Antibody swaps against a DUF2007 protein

The target is a DUF2007 domain-containing protein from an Armatimonadota bacterium: MDMRWYILGERERQRIGQFVAVAAAYDDMTATLVRDHLLQNGIDAAFPPVFTLYWSKPTRIWVHADDEAEALRLLEELRARWVSN

The starting antibody Fv, with heavy (HC) and light (LC) chains each numbered sequentially: VH: QVQLVQSGAEVKETGESLNISCKVSGNTSALRRISWVRQMPGNGLEWMGRIDTSDSDINYRPSFQGHVTISADKSTSTAYLQWRSLKASDTAMYYCARENRLYESDDNAFTVIAIWGQGTMVTVSS VL: EIVMTQSPLTLPVTPGAPASISCRSSQSLLDSYADKNRDWYLQKPGQSPQLLIYLVSTRYSGVPDRFSGSGSGTDFTLKISRVEAEDVGVYYCMQSLGTIDFGQGTRLEIK

Predicted structure:
Amino acid sequence: MDMRWYILGERERQRIGQFVAVAAAYDDMTATLVRDHLLQNGIDAAFPPVFTLYWSKPTRIWVHADDEAEALRLLEELRARWVSN
Amino acid sequence: QVQLVQSGAEVKETGESLNISCKVSGNTSALRRISWVRQMPGNGLEWMGRIDTSDSDINYRPSFQGHVTISADKSTSTAYLQWRSLKASDTAMYYCARENRLYESDDNAFTVIAIWGQGTMVTVSS
Amino acid sequence: EIVMTQSPLTLPVTPGAPASISCRSSQSLLDSYADKNRDWYLQKPGQSPQLLIYLVSTRYSGVPDRFSGSGSGTDFTLKISRVEAEDVGVYYCMQSLGTIDFGQGTRLEIK
């Protein structure tokens, strides 16, 4: 299976303002799928200012810092389902 | 999966009070921001107002201000829409919806509504 | 409050044919951030509304690629490249800067 996204390790989870990067994706379709999974599960999403979305590959998926632990748990569940299929 | 589960259908008479509910269930019990949307028979969607449970801020569409009351109980993860005195024109389907924010920055966010309740039909006869 | 005006209000379509629904806001948002604040929802018969497209053109997960959104300023469009029977329902455009404002709805019908 060709996974086009990954969960960021602790040292890779950058913070900007109230937001933390929790995942990265190599294409826009995959970034949208990961973001929508978080939205569907009640996690608000963030993205950096528009100018960074185009040339910042892989695209980072950001959440509010208060949601970091829950977001990571949901992403681990998503990863497990992705691999088993 | 986060779901919004609404209370059952109501058949009422004019002048009666009513309280309908919307409970968050699933992966999280957090309410966050809950909107109410009315759909009168044969008509489109009308946003009525929202509650942001993080600061208890409540915003109404002006046409609904004073007609209904929006509230929440964080301990039961439940939002409410209440009438003190129903009118026949209150006959409608009522949806609750969980607003997600999609932030561009600390100061800028869009509202996206990916999570809707199943609806509560309210019928008010005179 | 922004008035969102959809056209047409009823759209009969032959199965397999393309469909186009327009949405116009009563005022320009004039901000590139705010101009992305346009969503489309579908309410199938007997169901709650469901998100189709957000940020003007981003398809929500699970939405078929025959659906596309576009637009800028006051004029926005939802297109279905090839209508299928499952697409029947009422389509709403929406903006959410401040209040949440829906269009009147466009009822898509198979003829």

All structures and outcomes here are computed predictions, unverified by experiment.

Is it correct to say that tyrosine in place of HC Arg101 outperforms the starting design? No, it is predicted to bind far worse. This CDR-H3 arginine rests against target Asp44, and its backbone hydrogen-bonds to Asp44 and Ala45. The tyrosine variant cannot be placed reliably, perhaps because a positive charge suits that acidic neighbour. The starting design remains the current lead.

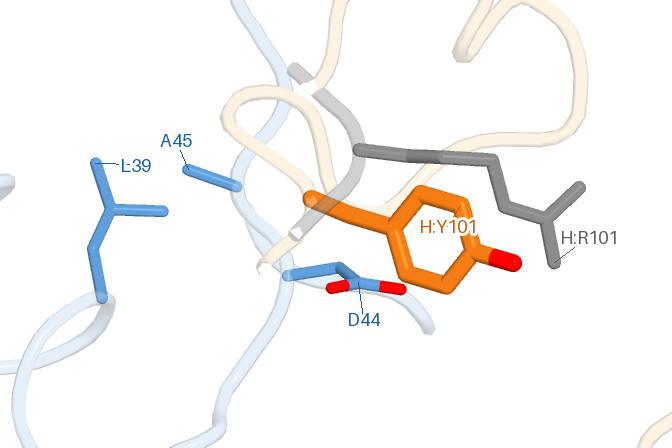
Tyrosine (orange) in place of HC Arg101 (gray) is overlaid on the earlier pose near target Leu39, Asp44 and Ala45 (blue). Throughout, dashed lines are the polar contacts of just the one model drawn; the text goes by what most predictions agree on, which may be fewer bonds.

Which binds more strongly, the current lead or a variant with tyrosine in place of both HC Arg101 and LC Asn37? The lead, by a wide predicted margin. LC Asn37, in CDR-L1, has no lasting contact with the target. The variant's position is again uncertain, so the second tyrosine offers no apparent rescue.

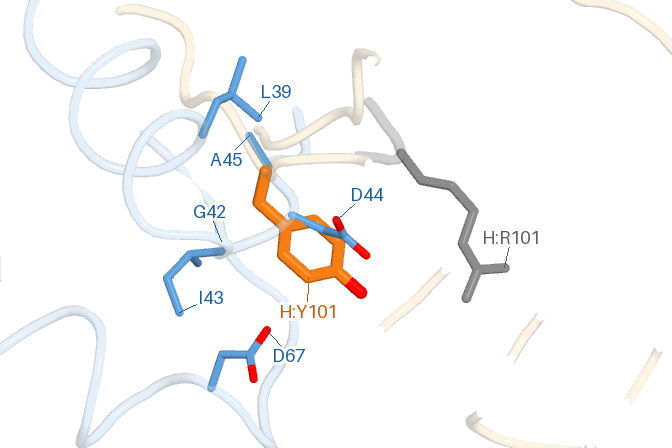
Tyrosine in place of HC Arg101 is overlaid on the earlier pose near target Leu39, Asp44, Ala45 and Asp67.

Does glycine in place of HC Arg101, with aspartate in place of HC Ser105, make a weaker binder? Yes, far weaker in the model. The serine, also in CDR-H3, only grazes target Phe19, and the variant has no dependable placement. Glycine may loosen the loop, and the more negative charge may suit target Asp44 poorly, but this step cannot separate the swaps.

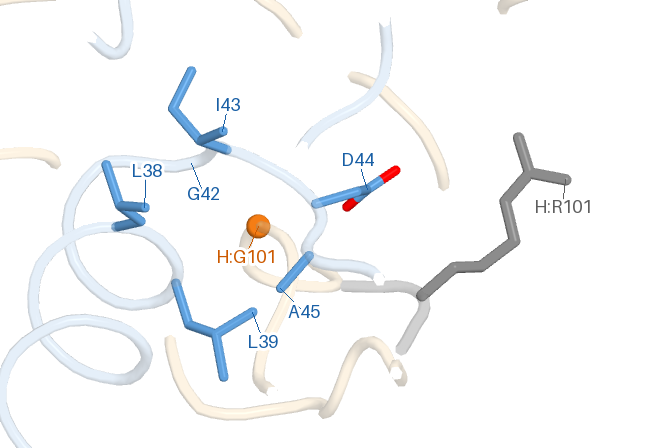
Glycine in place of HC Arg101 is overlaid on the earlier pose near target Leu39, Ile43, Asp44 and Ala45.

Is threonine in place of HC Ile115 a gain-of-affinity swap? No, predicted affinity falls. This CDR-H3 isoleucine lies against target Gln40. Smaller, more polar threonine may cover that surface less well, though its contacts are too uncertain to read.

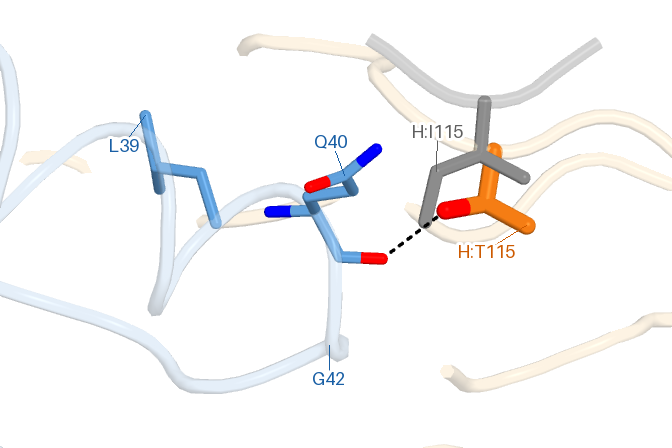
Threonine in place of HC Ile115 is shown with target Leu39, Gln40 and Gly42.

How do tyrosine in place of LC Asn37 and phenylalanine in place of LC Tyr60 affect recognition of the target? Predicted recognition improves, and both swaps enter the current lead. LC position 37 still makes no stable contact. In CDR-L2, LC Tyr60 leans on target Asp36, while phenylalanine also reaches Gln40. Losing the hydroxyl may let the ring settle along this helix, although neither swap can be credited alone.

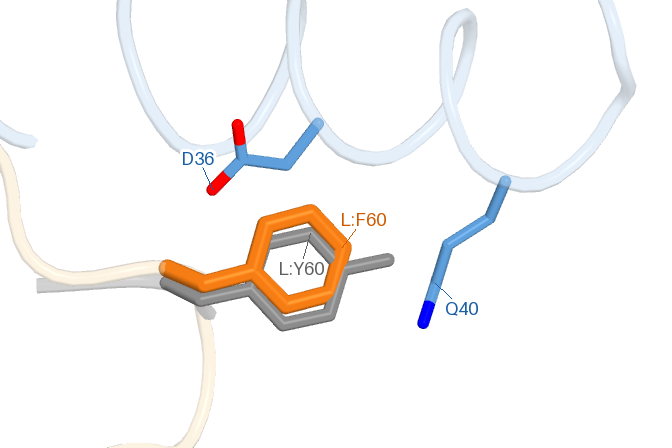
Phenylalanine in place of LC Tyr60 is shown with target Asp36 and Gln40.

Does phenylalanine in place of HC Tyr103 outperform the current lead? No, it is predicted to underperform. This CDR-H3 tyrosine touches target Phe19, Asp44, Ala46 and His64, and its backbone pairs with those of Ala45 and Phe47. Phenylalanine keeps most of the packing but loses His64 and the backbone hydrogen bonds, suggesting that the hydroxyl helps align the loop.

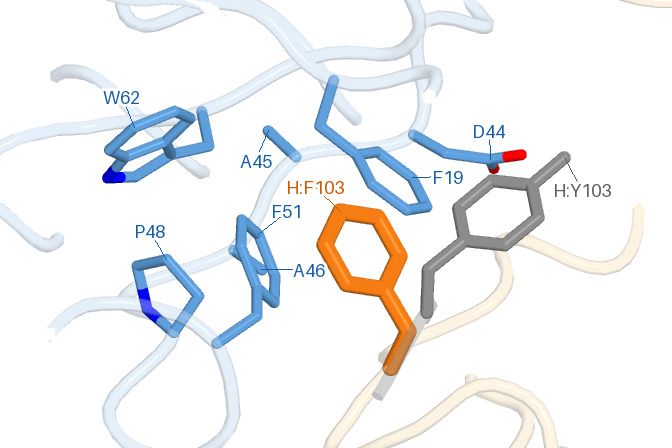
Phenylalanine in place of HC Tyr103 is shown with target Phe19, Asp44, Ala45 and Ala46.

How does methionine in place of HC Leu102, with histidine in place of LC Phe60, rank against the current lead? The lead is expected to bind far more strongly. Its CDR-H3 leucine meets target Phe47, and its phenylalanine covers target Asp36 and Gln40. The variant finds no convincing fit, which could reflect the more flexible methionine, the more polar histidine, or both.

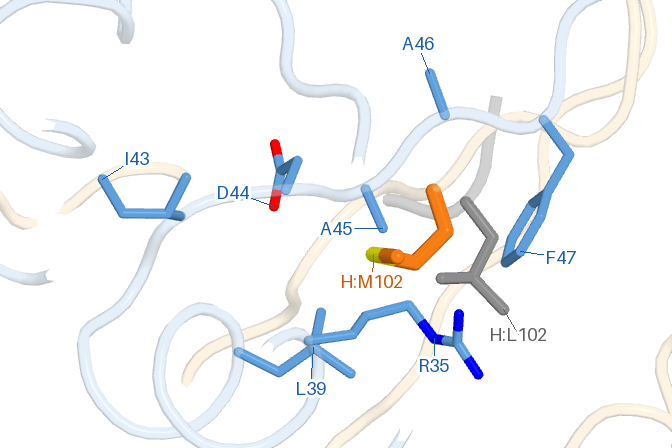
Methionine in place of HC Leu102 is overlaid on the earlier pose near target Leu39, Ala45 and Phe47.

Might tyrosine in place of HC Ser105 weaken binding? It is predicted to strengthen it, and joins the current lead. Where serine only brushes target Phe19, tyrosine rests on target Pro49. Aromatic rings often stack well on proline, a plausible source of the gain.

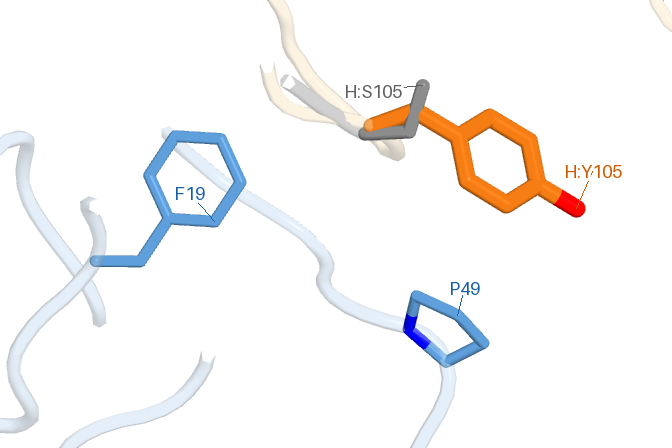
Tyrosine in place of HC Ser105 is shown with target Phe19 and Pro49.

In this new lead, does tyrosine in place of HC Arg101 raise affinity? No, computed affinity drops sharply. Arginine still engages target Asp44 and Ala45, whereas the variant has no trustworthy placement. The gains elsewhere apparently do not make the arginine dispensable.

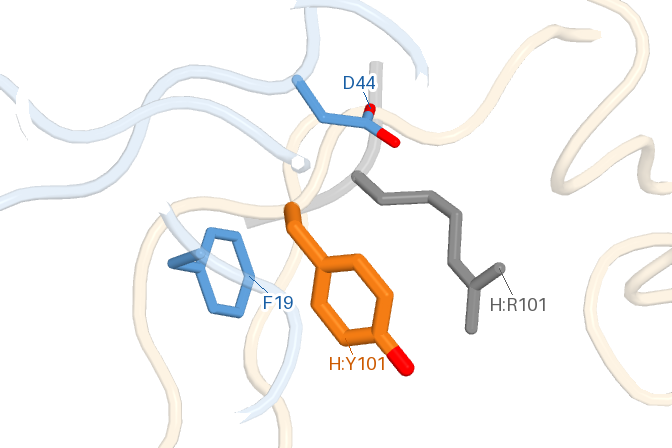
Tyrosine in place of HC Arg101 is shown with target Phe19 and Asp44.

What does glycine in place of LC Arg59 do to recognition? Modelled recognition suffers badly. Either residue at this CDR-L2 position merely skims target Thr32 and Asp36, so local contacts do not explain it. Elsewhere, HC Asp106 loses its hydrogen bond to the backbone of target Gln18, hinting that a looser loop may shift the wider fit.

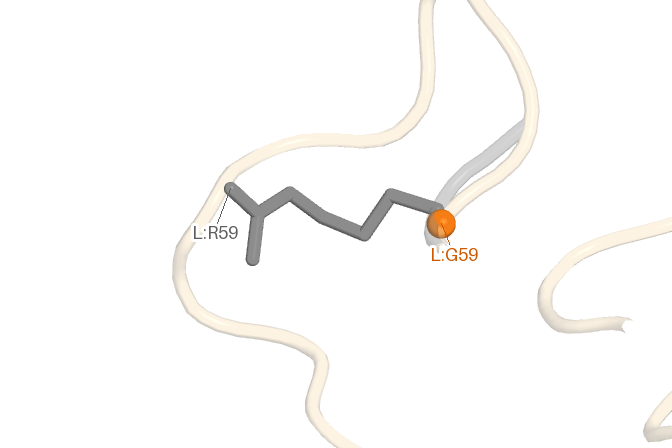
Glycine in place of LC Arg59 is shown with no target residue nearby.

Is it fair to say that proline in place of LC Leu29 outperforms the current lead? No, predicted performance is on par, and the swap is not kept. Neither residue at this CDR-L1 position holds a contact with the target. A hydrogen bond from HC Asn100 to target Asp44 disappears without evident cost.

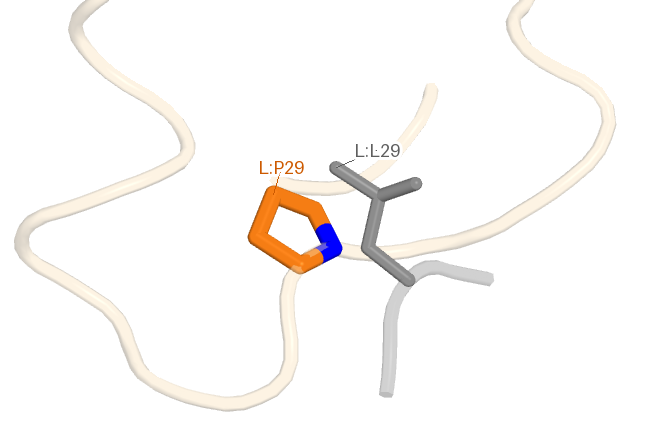
Proline in place of LC Leu29 is shown with no target residue in range.

Which binds more strongly, the current lead or a variant with lysine in place of HC Leu31? The variant appears stronger in the model and becomes the current lead. Neither side chain at this CDR-H1 position consistently touches the target, so the contacts leave the gain unexplained.

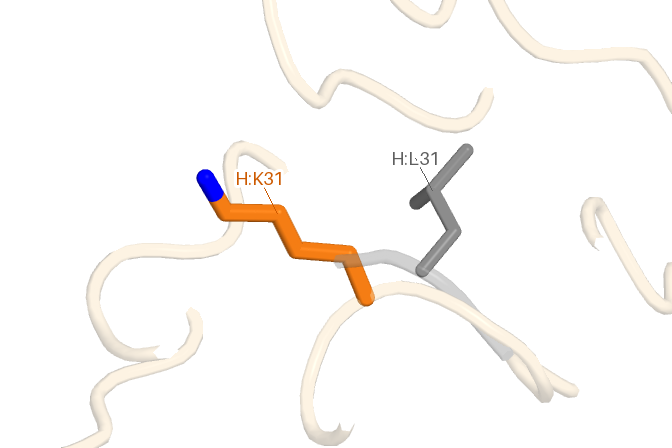
Lysine in place of HC Leu31 is shown with no target residue close enough to draw.

Do threonine in place of HC Tyr103 and phenylalanine in place of HC Tyr105 make a weaker binder? Yes, predicted binding is much weaker. Threonine keeps only target Phe19, losing Asp44, Ala46 and the backbone bonds to Ala45 and Phe47. Phenylalanine extends from target Pro49 to Ile16, Phe19 and Trp62. Meanwhile HC Leu102 and LC Leu55 release target Phe47, and HC Val112 releases target Leu39, suggesting a displaced loop.

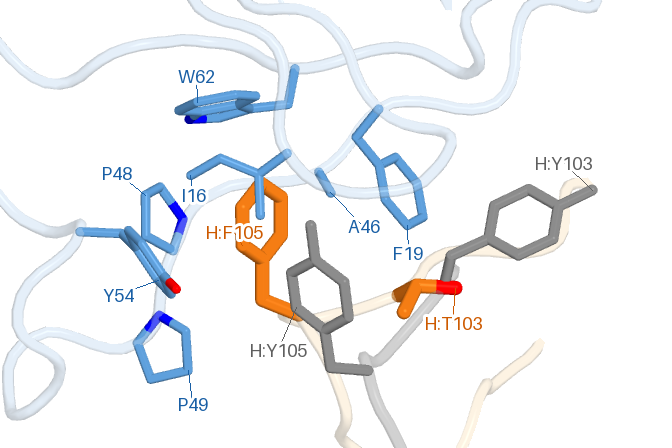
Threonine in place of HC Tyr103 and phenylalanine in place of HC Tyr105 are shown with target Ile16, Phe19, Pro49 and Trp62.

With HC Lys31 present, is tyrosine in place of HC Arg101 a gain-of-affinity swap? No, it greatly reduces predicted affinity. Here tyrosine keeps the arginine's contacts with target Asp44 and Ala45, although HC Val112 parts from target Leu39. Those backbone bonds seem insufficient, and arginine's charge or shape probably matters too.

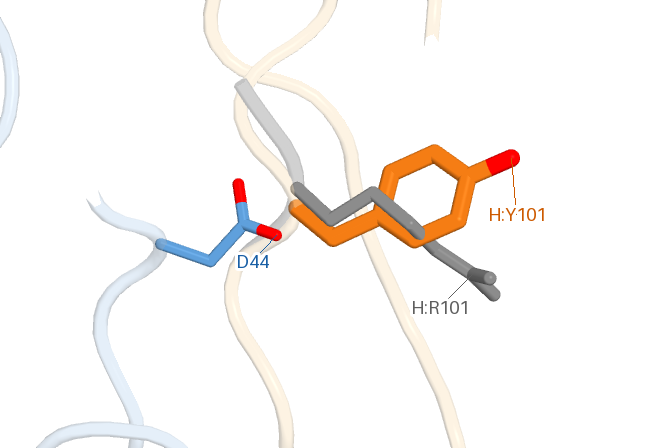
Tyrosine in place of HC Arg101 is shown with target Asp44.

How does phenylalanine in place of HC Tyr105, on its own, affect recognition? Predicted recognition is essentially the same, so tyrosine stays. Besides target Pro49, phenylalanine touches Ile16, Phe19, Ala46, Phe47, Pro48 and Trp62, and gains a backbone bond to Phe47. More contacts need not mean a better design. This step also points to HC Thr103 as the likely liability in the earlier pair.

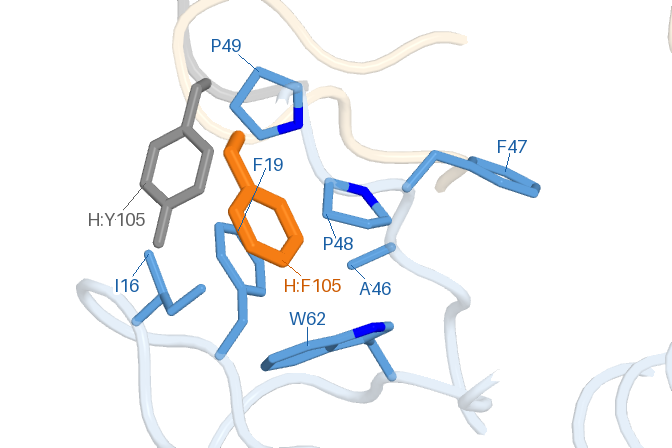
Phenylalanine in place of HC Tyr105 is shown with target Ile16, Phe19, Phe47, Pro49 and Trp62.

Does leucine in place of LC Phe60 outperform the current lead? No, it is predicted to fall far short. Leucine keeps target Asp36 but misses Gln40, and HC Val112 loses target Leu39. A flat ring seems to span this stretch of helix better than a shorter, branched side chain.

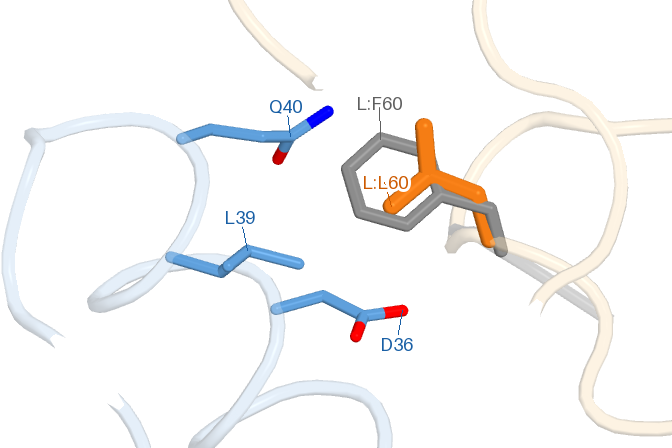
Leucine in place of LC Phe60 is shown with target Asp36, Leu39 and Gln40.

How does glutamine in place of LC Ser61 rank against the current lead? The lead is computed to bind far more strongly. This CDR-L2 serine hydrogen-bonds to target Asp36 through both backbone and side chain. Glutamine keeps the backbone bond and packing, but its side chain bonds to target Gln40 instead. Although LC Tyr54 gains packing against target Arg35, HC Arg101 loses its backbone bond to target Ala45, and HC Leu102 and HC Tyr103 lose their hold on target Phe47. The longer side chain may tilt the antibody.

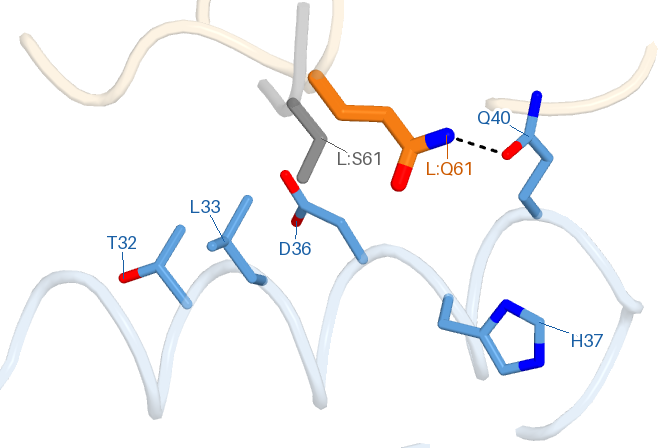
Glutamine in place of LC Ser61 is shown with target Leu33, Asp36, His37 and Gln40.

The best design overall carries lysine in place of HC Leu31, tyrosine in place of both HC Ser105 and LC Asn37, and phenylalanine in place of LC Tyr60. It is predicted to bind far better than the start, with a confidently modelled interface.

Its sequence is: VH: QVQLVQSGAEVKETGESLNISCKVSGNTSAKRRISWVRQMPGNGLEWMGRIDTSDSDINYRPSFQGHVTISADKSTSTAYLQWRSLKASDTAMYYCARENRLYEYDDNAFTVIAIWGQGTMVTVSS VL: EIVMTQSPLTLPVTPGAPASISCRSSQSLLDSYADKYRDWYLQKPGQSPQLLIYLVSTRFSGVPDRFSGSGSGTDFTLKISRVEAEDVGVYYCMQSLGTIDFGQGTRLEIK

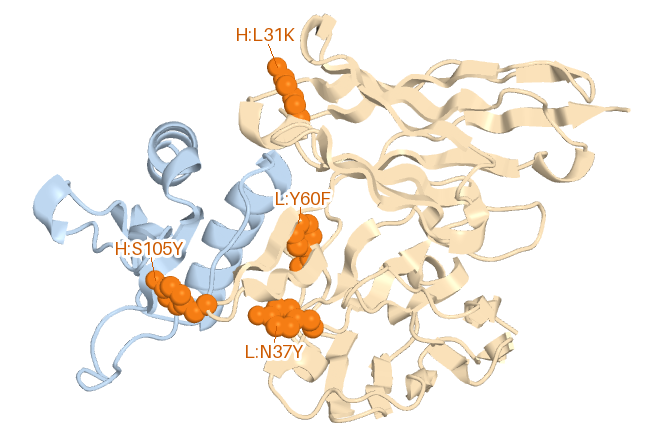
The final complex is shown with the target pale blue, the binder pale orange and the changed side chains as orange spheres.

The predictions favor a binder whose CDR-H3 backbone pairs with the target stretch from Asp44 to Phe47. They prefer arginine at HC 101 beside target Asp44, tyrosine with its hydroxyl at HC 103, and an aromatic ring, tyrosine or phenylalanine, at HC 105 against target Pro49. Hydrophobic HC Leu102 and HC Ile115 cover target Phe47 and Gln40, though the leucine is tested only in a paired swap.

Along the target helix bearing Asp36 and Gln40, they favor phenylalanine at LC 60 and a small, hydrogen-bonding serine at LC 61. HC Lys31 and LC Arg59 are preferred despite little or no direct contact, while the separate value of LC Tyr37 is unknown. They weigh against replacing HC Arg101, trimming HC Tyr103 or HC Ile115, putting glycine at LC 59, removing the ring at LC 60, and lengthening LC Ser61.